Tuning an antibody Fv against an alphaproteobacterial metal-binding protein

The target is a metal-binding protein from Alphaproteobacteria, possibly just one domain of it. The site is a mostly helical surface with adjoining loops and a short strand.

Target sequence: MQNDPQSSAESELLVCVKCRRGPEAPADDRRPGRRLYDRLCALGPPAGVRLRAVECLQNCEAGCTVALRGAGRWTYVYGQLDDEAHAETLLDGAGRYHATADGLIPWRERPEHFKRNCVARVPPATFPDPLQETDQ

Starting heavy and light variable domains: VH: QVQLQESGPGLVKPSETLSLTCTVSGFSISKQLWSWIRQPPGKGLEWIGYIFSDGLTKFHSPLKSRVTISVDTSKNQFSLKLSSVTAADTAVYYCAKLPGGYDPDSTSNTYKGYWGQGTLVTVSS VL: DIQMTQSPSSLSASVGDRVTITCRASENIINWLAWYQQKQGKAPKLLLYAGSNLEDGVPSRFSGSGSGTDYTLTISSLQPEDFATYFCQHFFKSPYTFGQGTKLEIK

The predicted pose of the binder on its target:
Amino acid sequence: MQNDPQSSAESELLVCVKCRRGPEAPADDRRPGRRLYDRLCALGPPAGVRLRAVECLQNCEAGCTVALRGAGRWTYVYGQLDDEAHAETLLDGAGRYHATADGLIPWRERPEHFKRNCVARVPPATFPDPLQETDQ
Amino acid sequence: QVQLQESGPGLVKPSETLSLTCTVSGFSISKQLWSWIRQPPGKGLEWIGYIFSDGLTKFHSPLKSRVTISVDTSKNQFSLKLSSVTAADTAVYYCAKLPGGYDPDSTSNTYKGYWGQGTLVTVSS
Amino acid sequence: DIQMTQSPSSLSASVGDRVTITCRASENIINWLAWYQQKQGKAPKLLLYAGSNLEDGVPSRFSGSGSGTDYTLTISSLQPEDFATYFCQHFFKSPYTFGQGTKLEIK
Repeated sequence: MQNDPQSSAESELLVCVKCRRGPEAPADDRRPGRRLYDRLCALGPPAGVRLRAVECLQNCEAGCTVALRGAGRWTYVYGQLDDEAHAETLLDGAGRYHATADGLIPWRERPEHFKRNCVARVPPATFPDPLQETDQ
Repeated sequence: QVQLQESGPGLVKPSETLSLTCTVSGFSISKQLWSWIRQPPGKGLEWIGYIFSDGLTKFHSPLKSRVTISVDTSKNQFSLKLSSVTAADTAVYYCAKLPGGYDPDSTSNTYKGYWGQGTLVTVSS
Repeated sequence: DIQMTQSPSSLSASVGDRVTITCRASENIINWLAWYQQKQGKAPKLLLYAGSNLEDGVPSRFSGSGSGTDYTLTISSLQPEDFATYFCQHFFKSPYTFGQGTKLEIK
């Protein structure tokens, strides 16, 4: 049972800091993924969203990559992000994500980038197996 | 004890370049966004632009072709240049850290806003 | 660009009155809004940030509310030192535009 809605409802925005947008690997602090992370920190996430750096989301050459997750929520992975153009879009999307109980932002409310650049979505750990027949 | 202080000439001739520097004390300029704002006498506030400490800038579109914002992290300073000024550029100019920001090692006070006291720049021949 | 529209542009009120000032954004800004007080000849002073968080040292008679596109600054019991111009500003996505301002005069 949730005792503190802010604490138990917290969401995370994971940012790949090693993303390079191509085969060349610049110094760590000049990588687009690291620049994106630093700019997100400077802008600040919405209430209830925590920023986290991760070193690889296995999508490094397809633009910057992030993931949104939270307990009981679907996890979304977004790619094709540009550190100069998309930091504000990500924070908008993270706020909308956090405002849902299940991570499913209604389609019409999704930022345009989120509509077309979802690499994957993963159900929460408690999601029922659709092939298990437990009901009539 | 965070303080921001604008410095630079208070009088600029038309067609010349307005140049101001903001000195930040009590707070590190690194990994933050820093803004310039102006207020013509008796009028409202106009956001000019910001610079992120790595050099990325964003500007208010009508000013974009005339504005340069730069940062010197070693001096804890950031600067504004506005070229080809006219009387319409007469204003009080403020440097500011606007509210927002996040330090993963600390969860407080990095979201606070801070403003300089402002400096009047008059454009006159 | 996101436009911030304040209303009213000016108002007069008496000490002790409850005063409200409204700020409407042209799109959802998800509580990424600040309220400022500016006295003549001075820099703006931050009152509230992120919708409703009161800055340290600001009297509790100031409060913020609203969501989405519509936000309100309330002064619950007006004091003589509250006469000033009030601005809202969003910091959701650049440009970080301000409202036009609301001049509050004490009768």

All the structures and binding outcomes here are computational estimates, and none has been measured. Numbering is sequential along each chain. Antibody residues are labelled heavy or light, and the rest are the target's.

Initially, the heavy chain covers the basic R35 and R39 and the largely nonpolar stretch from C41 to P45, while the light chain faces the acidic E88 and D92. Each step mutates the incumbent, the best design so far.

The first step, heavy P99G, is predicted to make a poorer binder than the starting design. The proline in CDR-H3 has no consistent target contact, and the glycine only grazes A42 and L43. Nearby, heavy G101 loses its backbone hydrogen bond to L43, so the rigid proline probably helps hold the loop in shape.

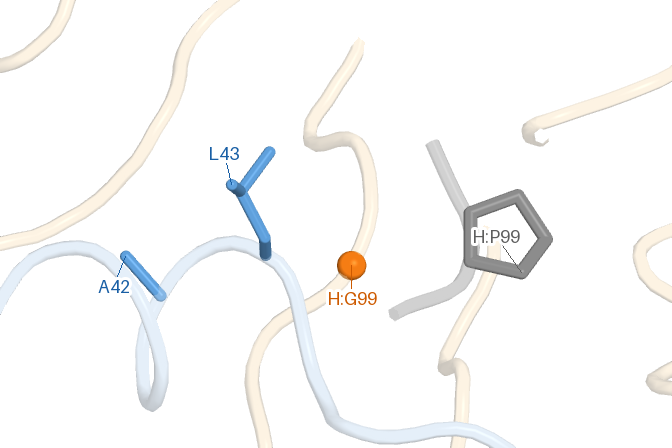
Heavy P99G near A42 and L43, with the old binder overlaid on the new pose, the old side chain gray, the new orange and target residues blue. Throughout, dashed lines are the polar contacts of just the one model drawn; the text goes by what most predictions agree on, which may be fewer bonds.

Heavy F52R/G100S comes out as strongly affinity-reducing in the prediction. Heavy F52 lies against D38, R39 and A42, and heavy G100 skims A42 and L43. The variant cannot be placed reliably. An arginine beside R39 could be repelled, but the serine may also contribute.

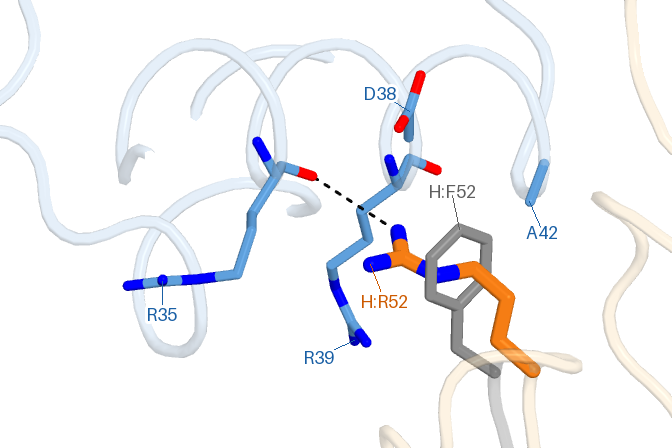
Heavy F52R with R35, D38, R39 and A42.

For heavy D54I/Y102L, predicted affinity falls sharply. Heavy D54 forms salt bridges with R35 and R39, which isoleucine cannot do. Heavy Y102 bonds backbone to backbone with C41 and rests against C41, P45 and L51. No dependable pose emerges, and either loss could be responsible.

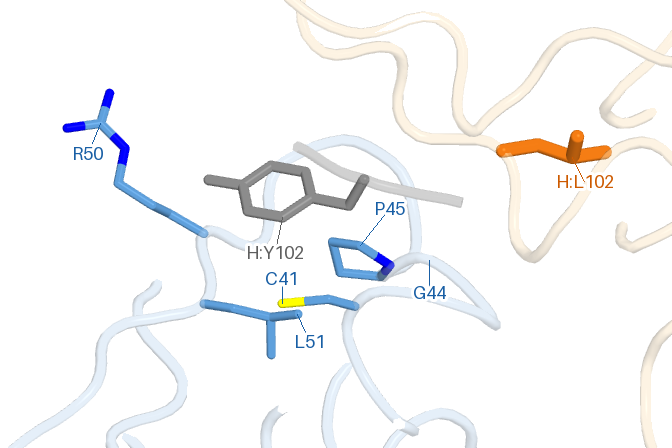
Heavy Y102L overlaid on the earlier pose, with C41, P45 and L51.

Heavy G101F/Y102L is expected to bind far more weakly than the incumbent, and its placement is uncertain. Heavy G101 comes close enough to L43 for a backbone hydrogen bond, which may leave no room for a ring. Heavy Y102L is again present, so the blame cannot be divided.

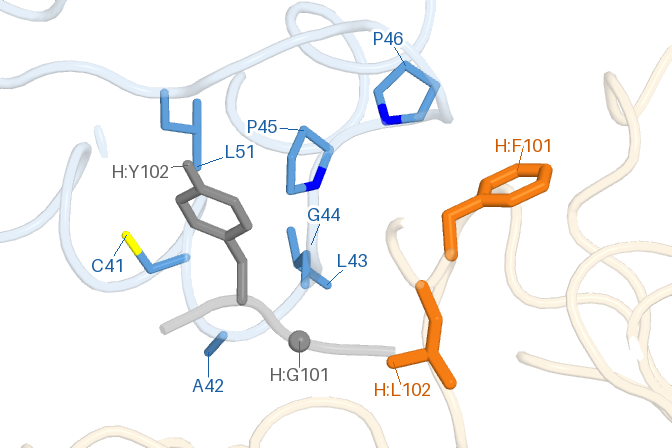
Heavy G101F/Y102L overlaid on the earlier pose, with C41, L43, P45 and L51.

Heavy F52Y with light N28I/Y96D is predicted to be strongly affinity-reducing. It adds a hydroxyl to the ring beside R39 and A42, changes a residue that just brushes R96, and replaces a hydrogen-bond donor to E88 with a like charge. Repulsion from E88 is plausible, but there is no trustworthy pose to check.

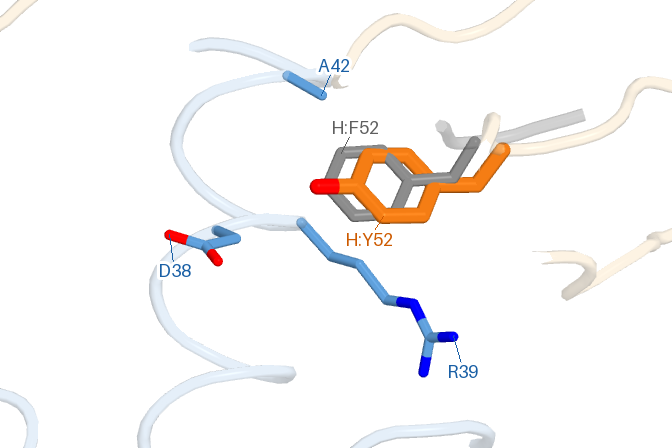
Heavy F52Y with D38, R39 and A42.

With heavy K31R/L56P and light S94V, computed affinity drops steeply. In the incumbent, heavy K31 pairs with D38 near the like-charged R34, heavy L56 leans on R39 and E84, and the light S94 backbone bonds to E88. Proline might distort CDR-H2, though the variant's unresolved placement leaves the cause open.

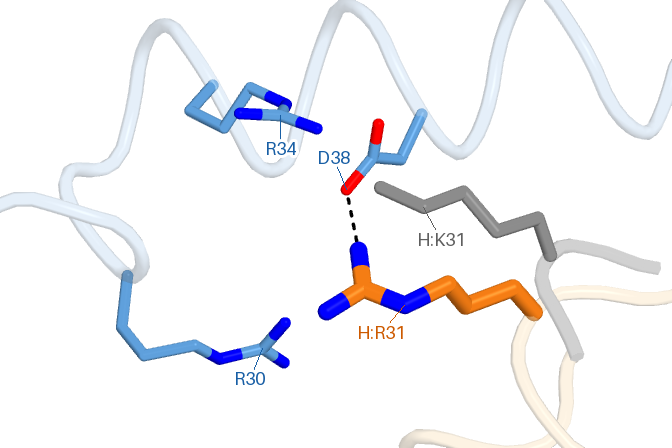
Heavy K31R with R30, R34 and D38.

Heavy L56Y is predicted to make a much poorer binder, with no convincing pose. As a single mutation, it shows that this position is sensitive. Leucine fits against R39 and E84, and a larger, stiffer ring may not.

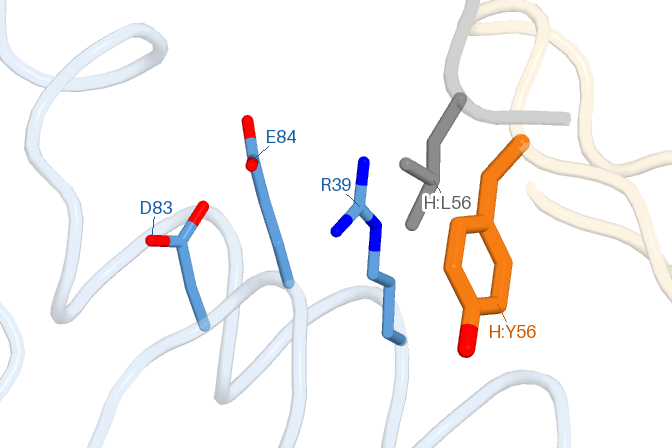
Heavy L56Y with R39, D83 and E84.

Light I30N rates as affinity-enhancing in the prediction. Isoleucine merely rests against D92, whereas asparagine hydrogen-bonds to it, likely a better match for a carboxylate. Heavy F52 shifts its contact from D38 to L43, while heavy L33 loses A42 and light K93 loses E88. This becomes the incumbent.

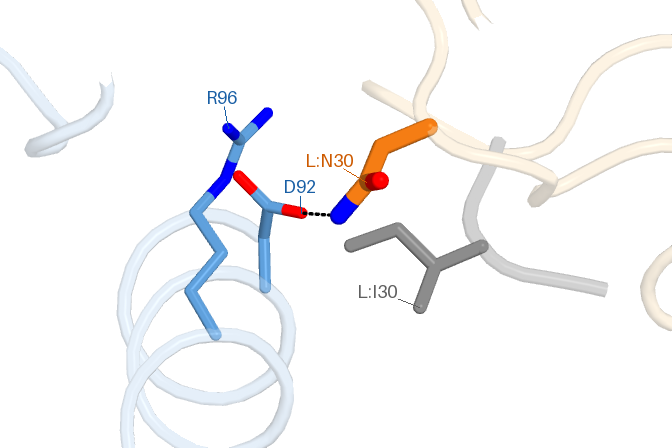
Light I30N with D92 and R96.

For heavy G101L, predicted affinity falls a long way and the pose becomes unreliable. Heavy Y102 is untouched this time, so bulk at heavy 101 appears to be enough to spoil the close approach to the L43 backbone.

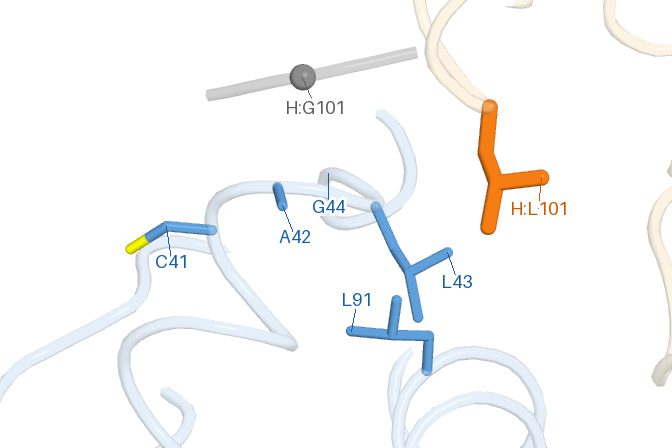
Heavy G101L overlaid on the earlier pose, with C41, A42, L43, G44 and L91.

Light W32R/F92L is modelled as a better binder than the incumbent. The tryptophan lies against P46 and L91, while the arginine hydrogen-bonds to the backbone of L43 and G44. Carbonyls at the end of a helix are natural partners for arginine. Light L92 keeps the contact with D92.

Light N30 also gains contact with G95, and light K93 and light S94 add contacts with E88. These gains apparently outweigh losing the heavy K31 salt bridge to D38 and the contacts of heavy L33 and heavy G101 with L43. Both mutations are carried forward, with the credit unassigned.

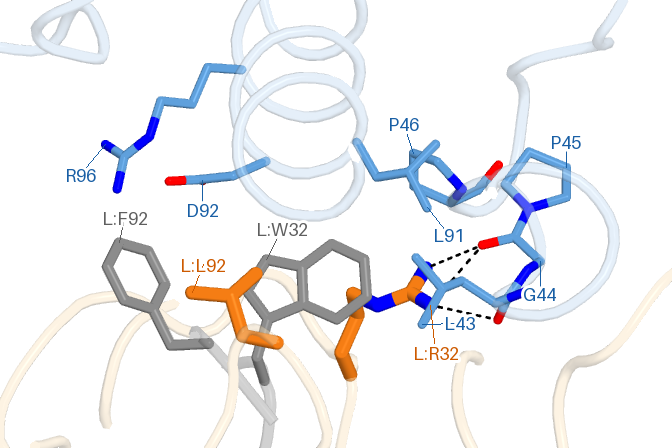
Light W32R/F92L with L43, G44, P46, L91 and D92.

Heavy Q32N is predicted to be affinity-neutral. Either amide only grazes A42, so shortening it probably matters little. Heavy G101 regains its bond to L43 without a clear benefit, and the incumbent stands.

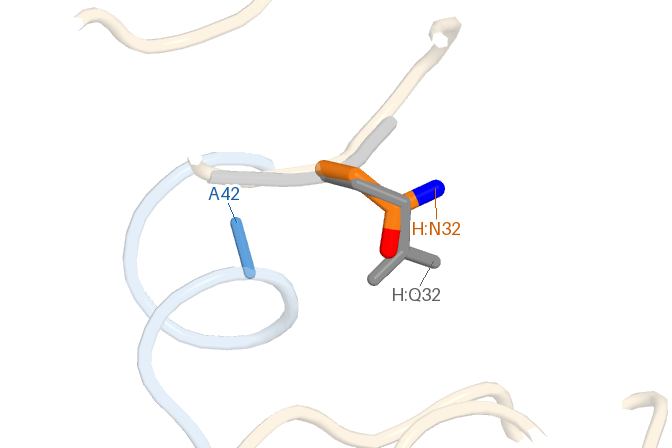
Heavy Q32N beside A42.

For light Y96V, expected affinity falls. The tyrosine both rests against E88 and hydrogen-bonds to it, while valine makes no lasting target contact. Reach and a donor group seem to matter here, consistent with the earlier aspartate variant.

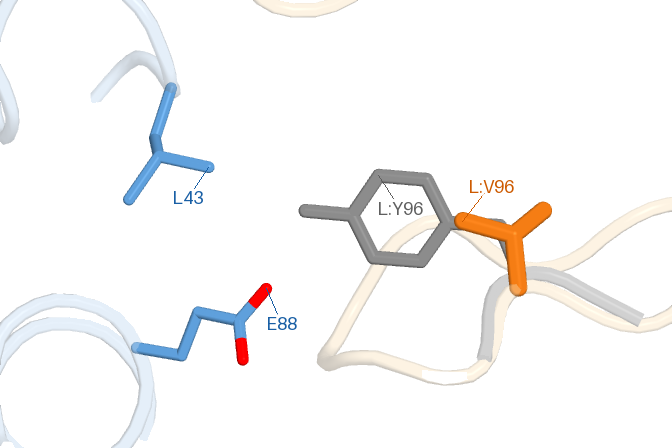
Light Y96V with L43 and E88.

Heavy L56D/P104G is predicted to make a poorer binder. The aspartate gains salt bridges to R35 and R39, but sits near the like-charged E84, and heavy D54 loses its own bridge to R39. Glycine gives up the proline's contacts with Y37 and C41, and light S94 loses a hydrogen bond to E88. The new bridges may largely duplicate existing ones, though either mutation could explain the decline.

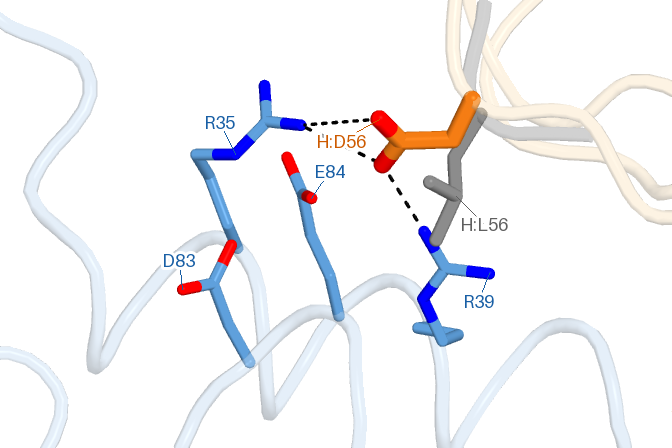
Heavy L56D with R35, R39, D83 and E84.

Heavy G101R/Y102D with light R32Q is computed to be strongly affinity-reducing. The antibody adopts a different pose, with the mutated heavy residues meeting the target's W107 and R108 instead of the stretch from C41 to P45. Light Q32 has no stable contact. Heavy D102 forms a salt bridge with R108, but that seems a poor trade for the original fit.

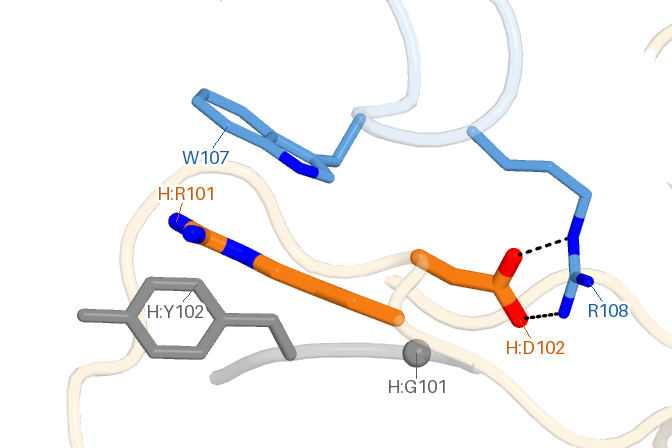
Heavy G101R/Y102D with the target's W107 and R108, the old binder overlaid on the new pose.

With heavy F52W and light R32P, predicted affinity drops sharply. Tryptophan keeps the phenylalanine's contacts with R39, A42 and L43, but proline cannot donate the arginine's hydrogen bonds to L43 and G44. Heavy K58 also loses its bond to E84 and light S94 one to E88, although heavy G101 regains L43. The proline is the likelier culprit, but is not tested alone.

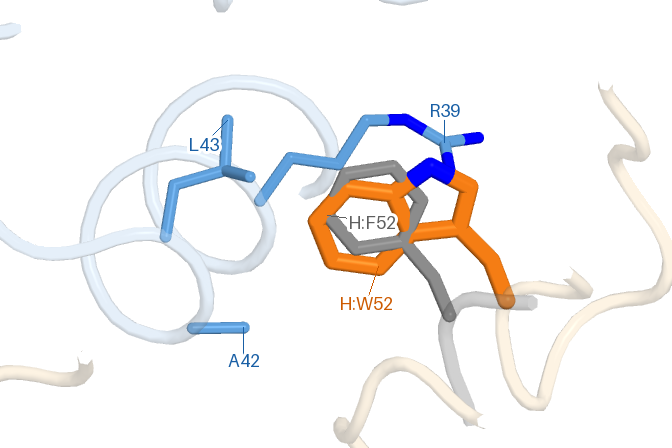
Heavy F52W with R39, A42 and L43.

Heavy L33V with light K93R/S94H is predicted to make a better binder. Valine touches L43 as well as A42. Light R93 keeps the contact with E88 and adds a salt bridge to D92, despite the nearby R96. Light H94 retains the serine's hydrogen bonds to E88 and also lies against it.

Heavy G101 recovers its bond to L43 and heavy Y102 gains one to the L51 backbone, while light R32 loses its bond to L43. Fuller engagement of the acidic helix may explain the gain, though no mutation is isolated. All three join the incumbent.

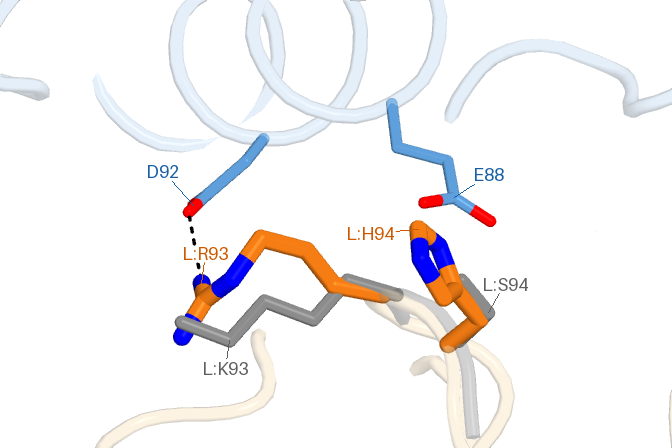
Light K93R/S94H with E88 and D92.

Heavy G101S with light L92M looks affinity-neutral in the prediction. Serine rests against A42 in place of glycine's backbone bonds to A42 and L43, and methionine touches D92 as leucine does. Heavy V33 loses L43, light N28 its bond to R96, and light R93 its bridge to D92. The contacts do not explain why this costs so little, but a small side chain seems tolerable at heavy 101. The incumbent stays.

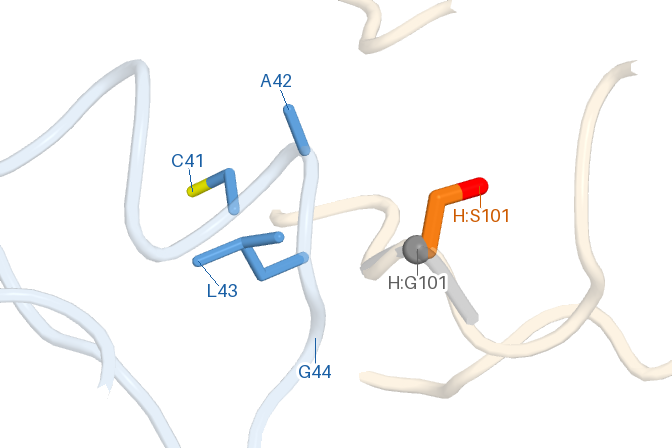
Heavy G101S with C41, A42, L43 and G44.

The best design overall therefore carries heavy L33V and light I30N/W32R/F92L/K93R/S94H. It is predicted to bind far better than the start, with a confidently modelled interface.

Final sequences: VH: QVQLQESGPGLVKPSETLSLTCTVSGFSISKQVWSWIRQPPGKGLEWIGYIFSDGLTKFHSPLKSRVTISVDTSKNQFSLKLSSVTAADTAVYYCAKLPGGYDPDSTSNTYKGYWGQGTLVTVSS VL: DIQMTQSPSSLSASVGDRVTITCRASENINNRLAWYQQKQGKAPKLLLYAGSNLEDGVPSRFSGSGSGTDYTLTISSLQPEDFATYFCQHFLRHPYTFGQGTKLEIK

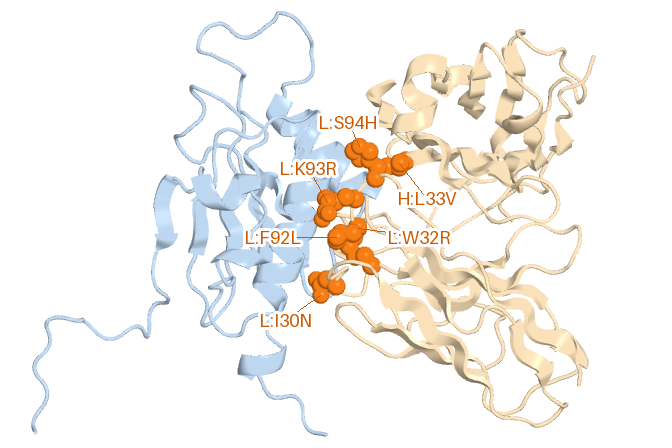
The final complex, target pale blue and binder pale orange, with side chains that differ from the start as orange spheres.

Against this target, the predictions favor hydrogen-bond donors and positive charge facing E88 and D92: arginine at light 93, histidine at light 94 and tyrosine at light 96. They also favor asparagine at light 30, which ends up bonding to the G95 backbone, and a design with arginine at light 32 reaching the G44 backbone.

On the heavy chain, they favor keeping the close fit along C41 to P45, with proline at heavy 99, a very small residue at heavy 101 and tyrosine at heavy 102. Heavy V33 and heavy F52 supply nonpolar cover for A42 and L43, while heavy D54 and heavy L56 meet R39 with an acid and a moderate aliphatic side chain. The clearest things to avoid are bulk at heavy 101, tyrosine at heavy 56, glycine at heavy 99 and losing the light 96 contact with E88. Replacing heavy F52, heavy Y102 or light R32 also looks risky, although those changes are only tested in combination.